Editing a Nanobody Against an RHS Repeat Protein

The target is the RHS repeat-associated core domain-containing protein of Fibrisoma montanum, or possibly one domain of it.

Target sequence: MEYDAKNRPVKESVTTAGNTSVDTYKYDGNDNIVEWSQINGAVVETMNYDNKANYAKIANLPMPIAEAYYMGANNAVGGTYFDRTHTPQNAVIKFELTYDTEGKMEKAARYVDNKLINTVTYNYERY

Starting nanobody, numbered sequentially along its chain: QVQLVESGGGLVQPGRSLRLSCAASGYDVSYGSSAWYRQAPGKQRELVASIAIYGSTNYADSVKGRFTISRDNGKNTVYLQMNSLKPEDTAVYYCNVRNGRYWGQGTQVTVSS

Modelled complex:
Amino acid sequence: MEYDAKNRPVKESVTTAGNTSVDTYKYDGNDNIVEWSQINGAVVETMNYDNKANYAKIANLPMPIAEAYYMGANNAVGGTYFDRTHTPQNAVIKFELTYDTEGKMEKAARYVDNKLINTVTYNYERY
Amino acid sequence: QVQLVESGGGLVQPGRSLRLSCAASGYDVSYGSSAWYRQAPGKQRELVASIAIYGSTNYADSVKGRFTISRDNGKNTVYLQMNSLKPEDTAVYYCNVRNGRYWGQGTQVTVSS
Repeated sequence: MEYDAKNRPVKESVTTAGNTSVDTYKYDGNDNIVEWSQINGAVVETMNYDNKANYAKIANLPMPIAEAYYMGANNAVGGTYFDRTHTPQNAVIKFELTYDTEGKMEKAARYVDNKLINTVTYNYERY
Repeated sequence: QVQLVESGGGLVQPGRSLRLSCAASGYDVSYGSSAWYRQAPGKQRELVASIAIYGSTNYADSVKGRFTISRDNGKNTVYLQMNSLKPEDTAVYYCNVRNGRYWGQGTQVTVSS
């Protein structure tokens, strides 16, 4: 793991089953990851954020990805995905975030090229 | 800590079918590309099938029309349906997720009469 001057991960190497992958990350001024790159730029994801506090981080909600993507100050609301190993190479990502009347995150829906890919629904009887 | 557990391999006769499963934990498979690779003894590991985050699929020419990769995001599992199996499909099959970042330990598929 390599870090920048602000102690944020900028390069990560992972070895599983004898195979090594290398990821690189870029940040905005709020410690949000705005770019992830892998395989020497063959796969690139960009992310953009709202101006609200990162609810999943603050509420300690279960996140299936335990990586630095969601450790920034704000909530991801969209981005682009580029992967030159597939056709089509580009996709548009959108997150639709829904909050209940108390301001708690109720639902996060992820779309890729306007197709609903997954939805996370939070039930606060357990939170 | 991401774990991938492959299952569904075995010994089958030519012309039969198998379904491989790769159950992931610690990583949501909908957030990256997933793939199946295979390696026969004395050969290099080769891509068999891949599925992008947006659902589009690619296949090696040797398996097109016979194999189908799919992903069940609700079960966090990637599948390979292998139909019309041939002796040349004999290999260890490896699951791979998050655009090549995570690999399983492999499951043996043997096709012989």

All structures here are modelled, and their effects on binding are estimates that no experiment has tested.

Design 1. Editing Tyr54 to Asn in the binder's CDR2 is predicted to be advantageous. Tyrosine lies against target Pro88, Ala91 and Val112 and hydrogen-bonds to the Pro88 backbone, whereas asparagine bonds to target Asp113. Binder Ile53 also gains contact with target Ala91 and Ile93, so the smaller residue may help its neighbor settle. This design becomes the template, the running best on which further edits are made.

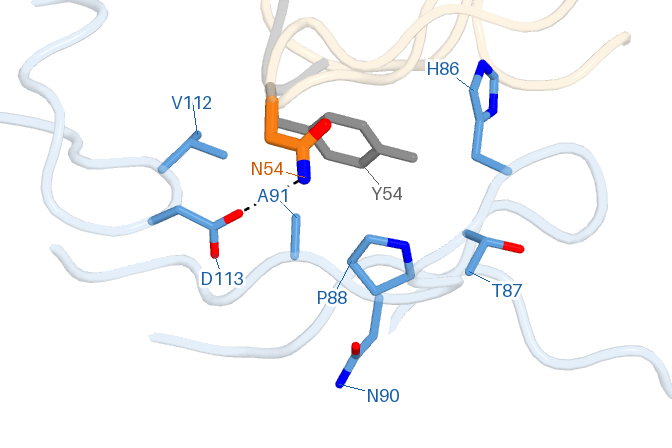
Tyr54 to Asn near Pro88 and Asp113, with the old side chain gray, the new one orange and target residues blue. The close-ups each come from a single predicted structure, whose polar contacts are dashed; only those that persist from model to model count as bonds in the text.

Design 2. With Ser50 to Glu, Asn54 to Asp and Ser56 to Leu in CDR2, the design ranks lower than the template. Glu50 forms a salt bridge with target Arg84, but Asp54 puts a negative charge beside target Asp113, and Leu56 loses a backbone hydrogen bond to target His86. Charge repulsion plausibly contributes, although no edit is isolated.

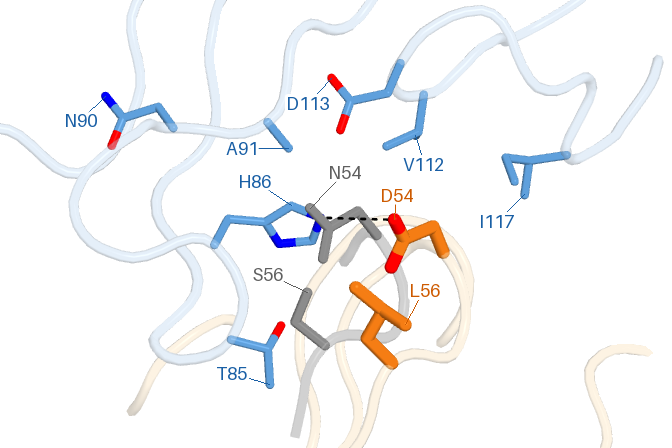
Asn54 to Asp and Ser56 to Leu, with target Thr85, His86 and Asp113.

Design 3. Ser33 to Arg in CDR1 improves predicted binding. Serine offers a backbone hydrogen bond to target Tyr81, while the long, positive arginine makes a salt bridge with target Asp83 and a hydrogen bond to Thr85. This pairing appears to outweigh contacts lost around binder Arg101 to Trp103. Arg33 joins the template.

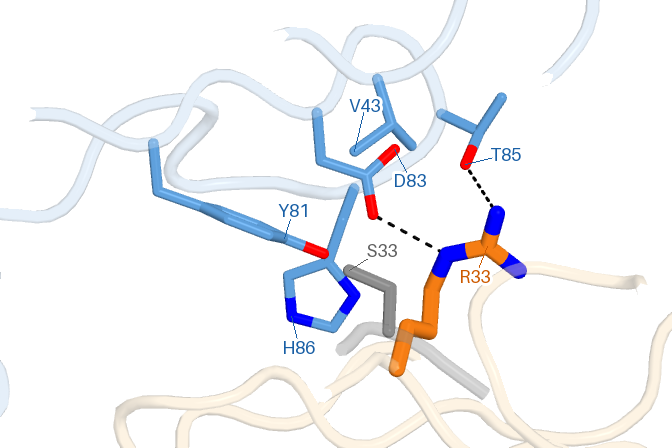
Ser33 to Arg, with target Tyr81, Asp83 and Thr85.

Design 4. Ser30 to Thr in CDR1 is predicted to be tolerated, with no clear gain. Both residues carry a hydroxyl, and both hydrogen-bond to target Asn118 and, through the backbone, to Arg110. Threonine adds contact with target Ile117, while binder Tyr31 loses its packing against Asn118. The template keeps serine.

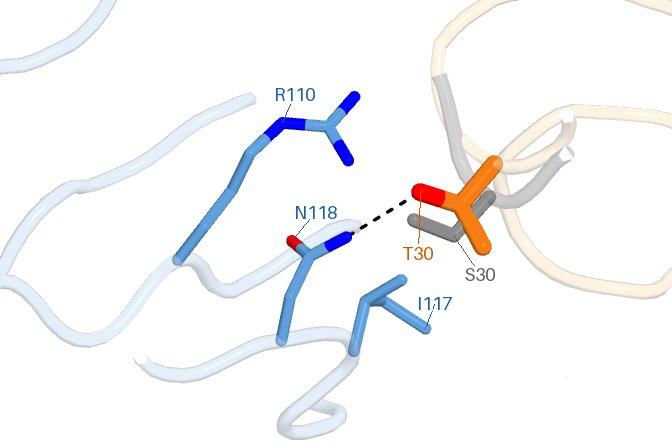
Ser30 to Thr beside target Arg110, Ile117 and Asn118.

Design 5. Combining Asp28 to Ser and Tyr31 to Phe in CDR1 with Asn99 to Gln in CDR3 is computed to be strongly unfavorable. Both CDR1 positions lose hydrogen bonds to target Asn118. The longer Gln99 still bonds to target Tyr81 but no longer to Gln38. These polar losses may add up, and the edits are dropped.

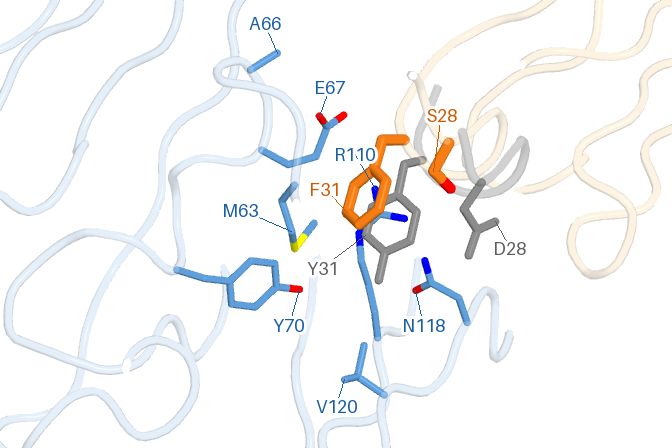
Tyr31 to Phe and Asp28 to Ser, with target Glu67, Arg110 and Asn118.

Design 6. After Asn58 to Lys in CDR2, predicted binding is essentially unchanged. Asparagine rests against target His86 and Thr87 and bonds to the Thr87 backbone. Lysine stays against His86 and bonds to the backbone of target Thr85 instead, apparently a comparable hold on the same loop. The template stands.

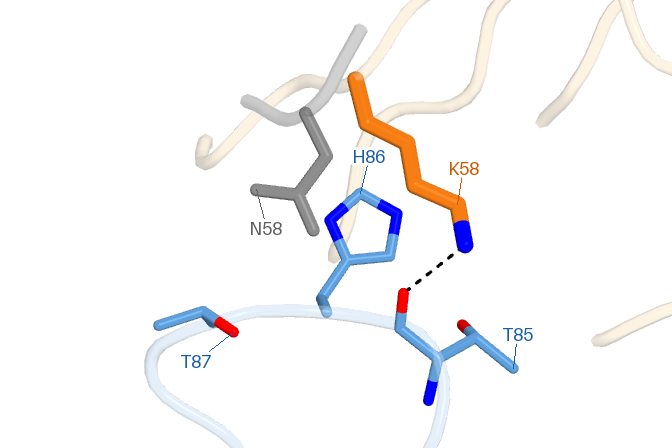
Asn58 to Lys beside target Thr85, His86 and Thr87.

Design 7. At the same position, Asn58 to Tyr is predicted to be damaging. Tyrosine gives up the contacts with target His86 and Thr87 and finds no lasting replacement. Its rigid ring may be unable to present a polar group to the loop backbone as asparagine and lysine do. Asn58 stays.

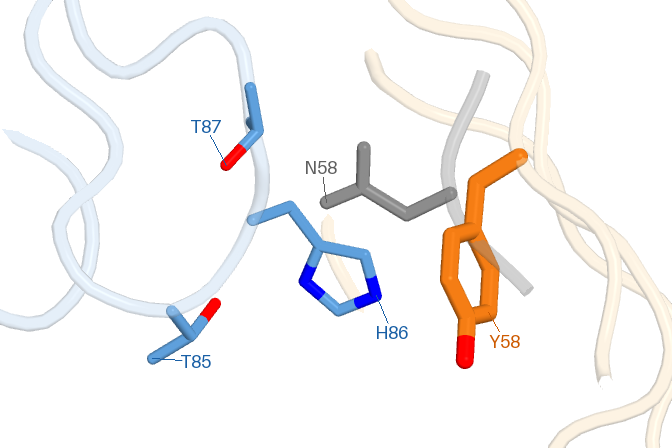
Asn58 to Tyr beside target Thr85, His86 and Thr87.

Design 8. Tyr27 to Met and Tyr31 to Lys in CDR1, together with Ser56 to Arg in CDR2, reduce predicted binding. Met27 gains contact with target Glu67, but Lys31 only grazes Glu67 and Arg110, where the tyrosine ring lay. Arg56 trades hydrogen bonds with target His86 for contact with Pro88. Either loss could matter, and none of the edits is kept.

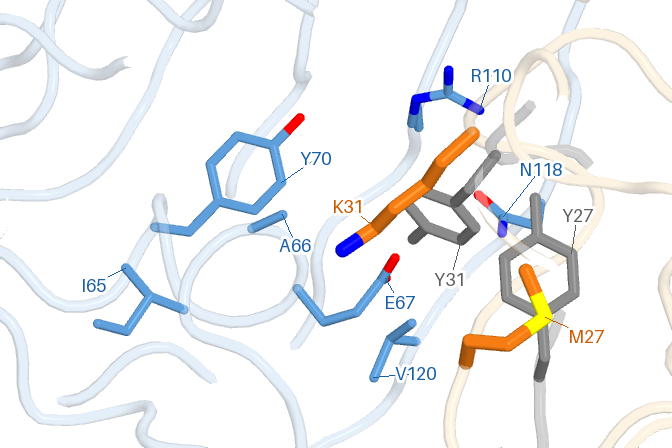
Tyr31 to Lys and Tyr27 to Met, with target Glu67, Tyr70 and Arg110.

Design 9. A design carrying Ser30 to Asn, Tyr31 to Gln and Ile53 to Phe ranks far lower. In the template, these positions engage target Arg110 and Asn118 and the hydrophobic patch of Tyr81, Ala91, Ile93 and Val112. The edited nanobody cannot be placed reliably on the target, so no new contacts can explain the result. It is set aside.

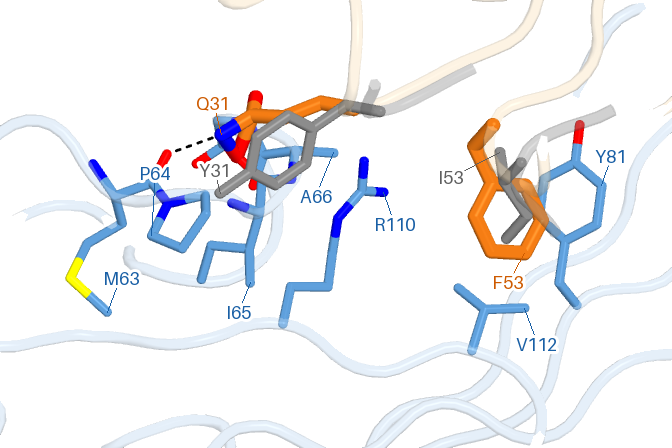
Tyr31 to Gln and Ile53 to Phe, with target Tyr81, Arg110 and Val112.

Design 10. With Gly26 to Asp, Ser30 to Gly and Ile53 to Glu, the modelled interface deteriorates. Position 26 has no stable contact either way, and Gly30 loses the bonds to target Arg110 and Asn118. Glu53 forms a salt bridge with Arg110 but leaves target Tyr81, Ala91 and Ile93, suggesting that charge is a poor substitute for hydrophobic packing here. The template is retained.

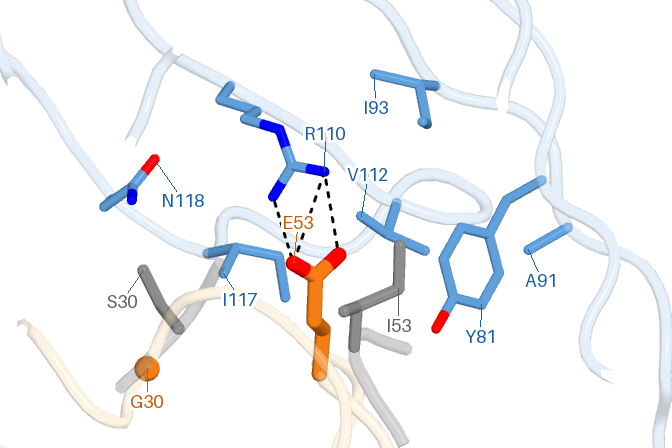
Ile53 to Glu and Ser30 to Gly, with target Tyr81, Ile93 and Arg110.

Design 11. Ile51 to Val in CDR2 is computed to be neutral. Either residue only brushes target His86, so shortening the side chain probably removes little from the interface. Isoleucine remains.

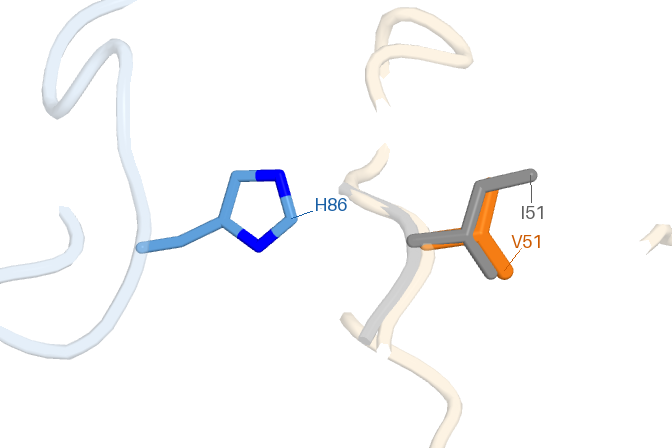
Ile51 to Val near target His86.

Design 12. The CDR2 edits Ala52 to Gly, Ile53 to Leu and Asn58 to Ser are together predicted to be damaging. Gly52 replaces packing against target His86 with a backbone hydrogen bond. Leu53 covers most of the hydrophobic patch but misses target Ala91, and the short Ser58 hardly reaches His86 and Thr87. A generally looser fit may be responsible, and the edits are discarded.

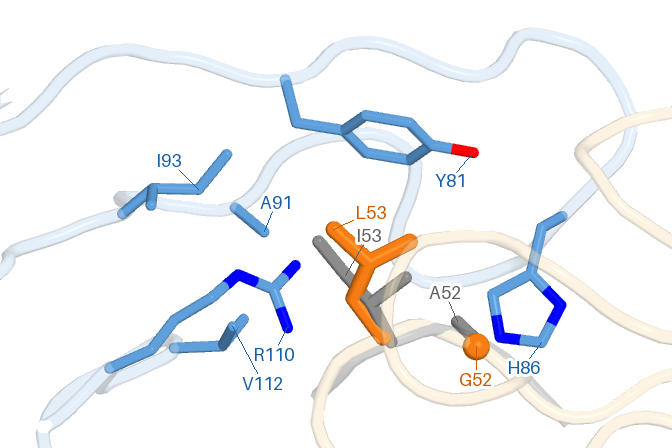
Ile53 to Leu and Ala52 to Gly, with target Tyr81, His86 and Ala91.

Design 13. On its own, Ser30 to Gly leaves predicted binding about the same. The hydrogen bond to target Asn118 disappears, but the backbone bond to Arg110 survives. The hydroxyl thus seems dispensable, which points to the other edits, or their combination with this one, as the trouble in design 10. The template is unchanged.

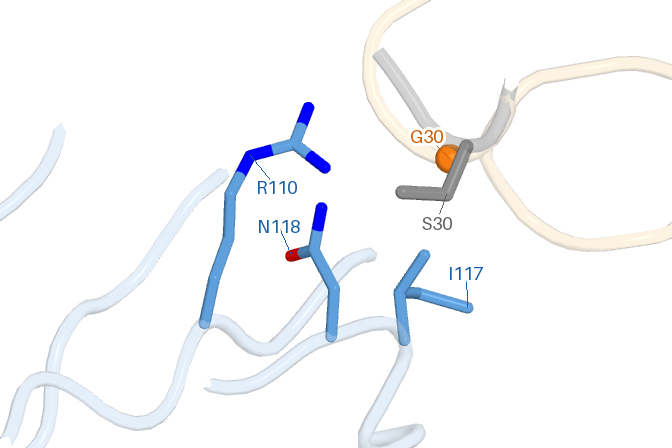
Ser30 to Gly beside target Arg110, Ile117 and Asn118.

Design 14. Ser50 to Asp in CDR2 is computed to be unfavorable. Aspartate preserves the hydrogen bond to target His86, but binder Arg33, Ser56 and Asn58 lose bonds to target Thr85, His86 and Thr87, respectively. Although Asn58 gains a bond to His86, the carboxylate seems to disturb the network around this loop. Ser50 stays.

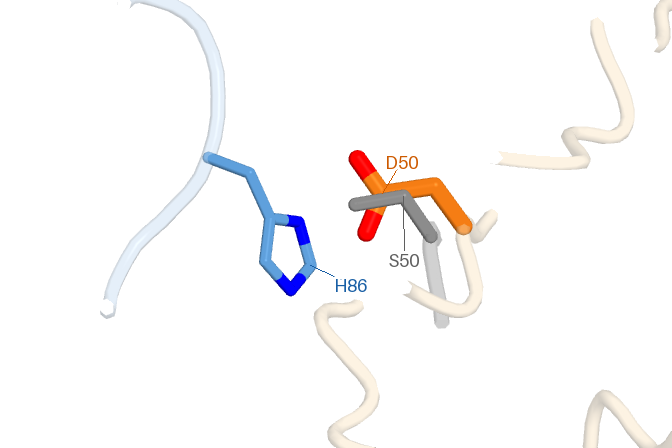
Ser50 to Asp beside target His86.

Design 15. With Ser30 to Thr, Ala52 to Gln and Arg98 to Tyr, one edit in each CDR, the design ranks higher. Thr30 adds contact with target Ile117 and a further bond to Arg110. Gln52 keeps alanine's contact with target His86 while reaching Tyr81 and hydrogen-bonding to Asp83. Tyr98, like arginine, lies against target Trp36. Since Thr30 alone is neutral in design 4, the reach of Gln52 is a plausible explanation, but its effect is not isolated. All three edits enter the template.

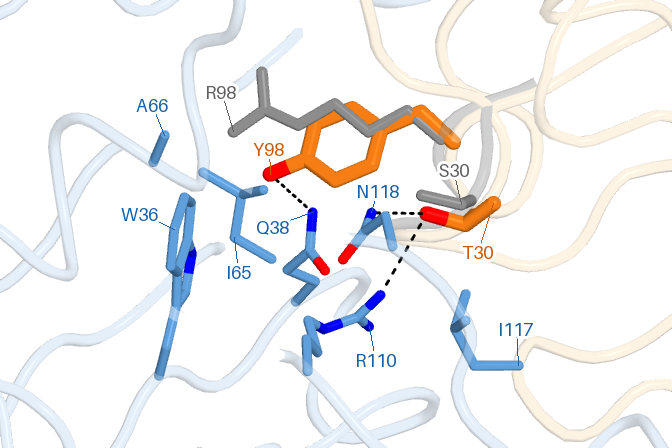
Ser30 to Thr and Arg98 to Tyr, with target Trp36, Arg110 and Ile117.

Design 16. Tyr31 to Phe, Arg33 to Asn and Tyr98 to Leu together reduce predicted binding. Phe31 keeps target Arg110 but loses Tyr69, and Leu98 still meets target Trp36. Asn33 offers target Asp83 a hydrogen bond in place of the salt bridge and no longer reaches Thr85. A cost from losing arginine would agree with design 3. The template stands.

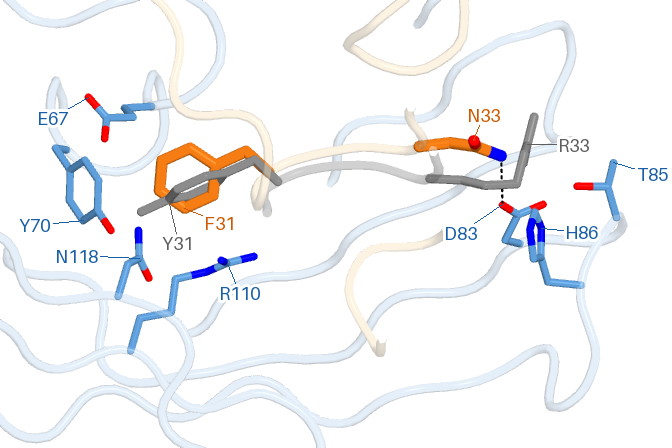
Tyr31 to Phe and Arg33 to Asn, with target Asp83, Thr85 and Arg110.

Design 17. Tyr27 to Ile in CDR1 is predicted to be tolerated, ranking about level with the template. Tyrosine has no persistent partner and isoleucine merely skims target Ala66, as expected of a peripheral position. The edit is not adopted.

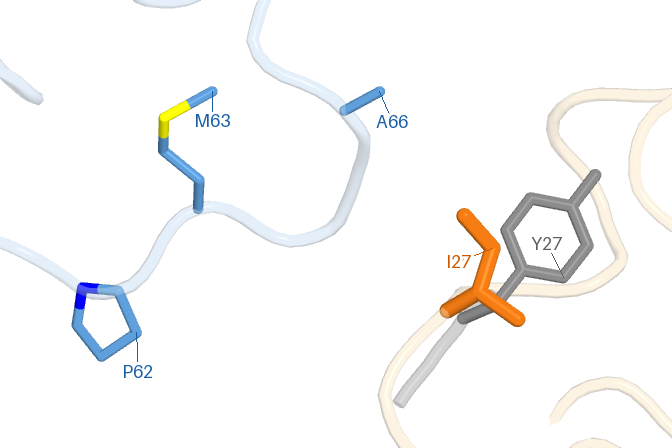
Tyr27 to Ile near target Pro62, Met63 and Ala66.

Design 18. When Arg33 to Ser and Asn54 to Tyr restore starting residues alongside Asn58 to Ser, the modelled interface deteriorates sharply. Neither serine holds the target, leaving behind the contacts these positions made with Asp83 and the Thr85 to Thr87 loop. Tyr54 bonds to the backbone of target Pro88 again rather than to Asp113. The result is consistent with undoing designs 1 and 3, and the edits are dropped.

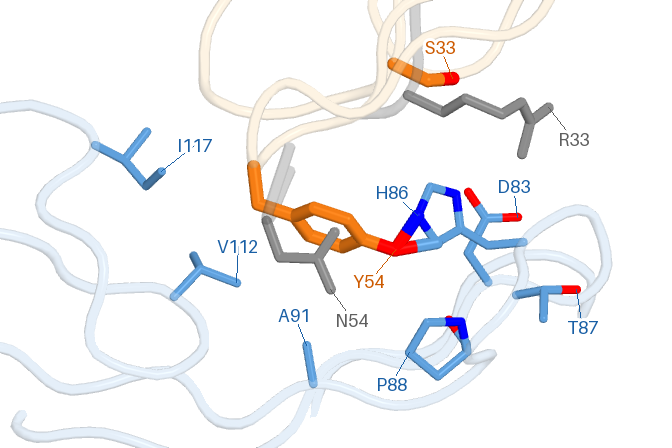
Asn54 to Tyr and Arg33 to Ser, with target Asp83, Pro88 and Val112.

Design 19. With Tyr31 to Phe alone, predicted binding is effectively unchanged. The ring stays against target Arg110 and exchanges Tyr69 for Pro64 and Ala66. Losing the hydroxyl is therefore unlikely to explain design 16 by itself. The template keeps tyrosine.

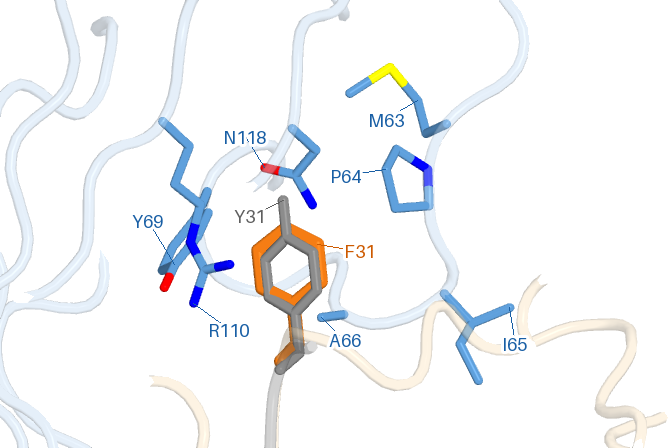
Tyr31 to Phe, with target Pro64, Ala66, Tyr69 and Arg110.

The best overall is design 15, which ranks far higher than the start and has a confidently predicted interface. It carries Ser30 to Thr, Ser33 to Arg, Ala52 to Gln, Tyr54 to Asn and Arg98 to Tyr.

Final sequence: QVQLVESGGGLVQPGRSLRLSCAASGYDVTYGRSAWYRQAPGKQRELVASIQINGSTNYADSVKGRFTISRDNGKNTVYLQMNSLKPEDTAVYYCNVYNGRYWGQGTQVTVSS

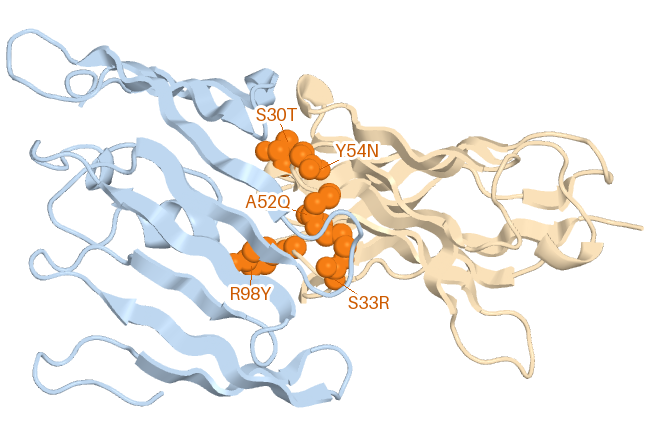
The final complex, with the target pale blue, the binder pale orange and side chains that differ from the start as orange spheres.

Against this target, the predictions most clearly favor arginine at binder position 33, pairing with target Asp83, and a small neutral amide at 54, bonding to target Asp113. They also favor hydrophobic Ile53 against target Tyr81, Ile93 and Val112, and an aromatic ring at 31 against target Arg110, though the evidence against alternatives comes from combined edits. The target's His86 loop is suited by binder Ser50 and Ser56 and by a residue at 58 that can bond to its backbone, such as asparagine or lysine.

In the best model, binder Gln52 reaches target Tyr81 and Asp83, Tyr98 covers target Trp36, and Asp28 and Asn99 bond to target Asn118 and Gln38, respectively, although none of these is tested alone. Binder positions 27, 30 and 51 allow some variation. The predictions discourage acidic residues at 50 and probably at 53 and 54, tyrosine at 54 or 58, and short neutral side chains at 33.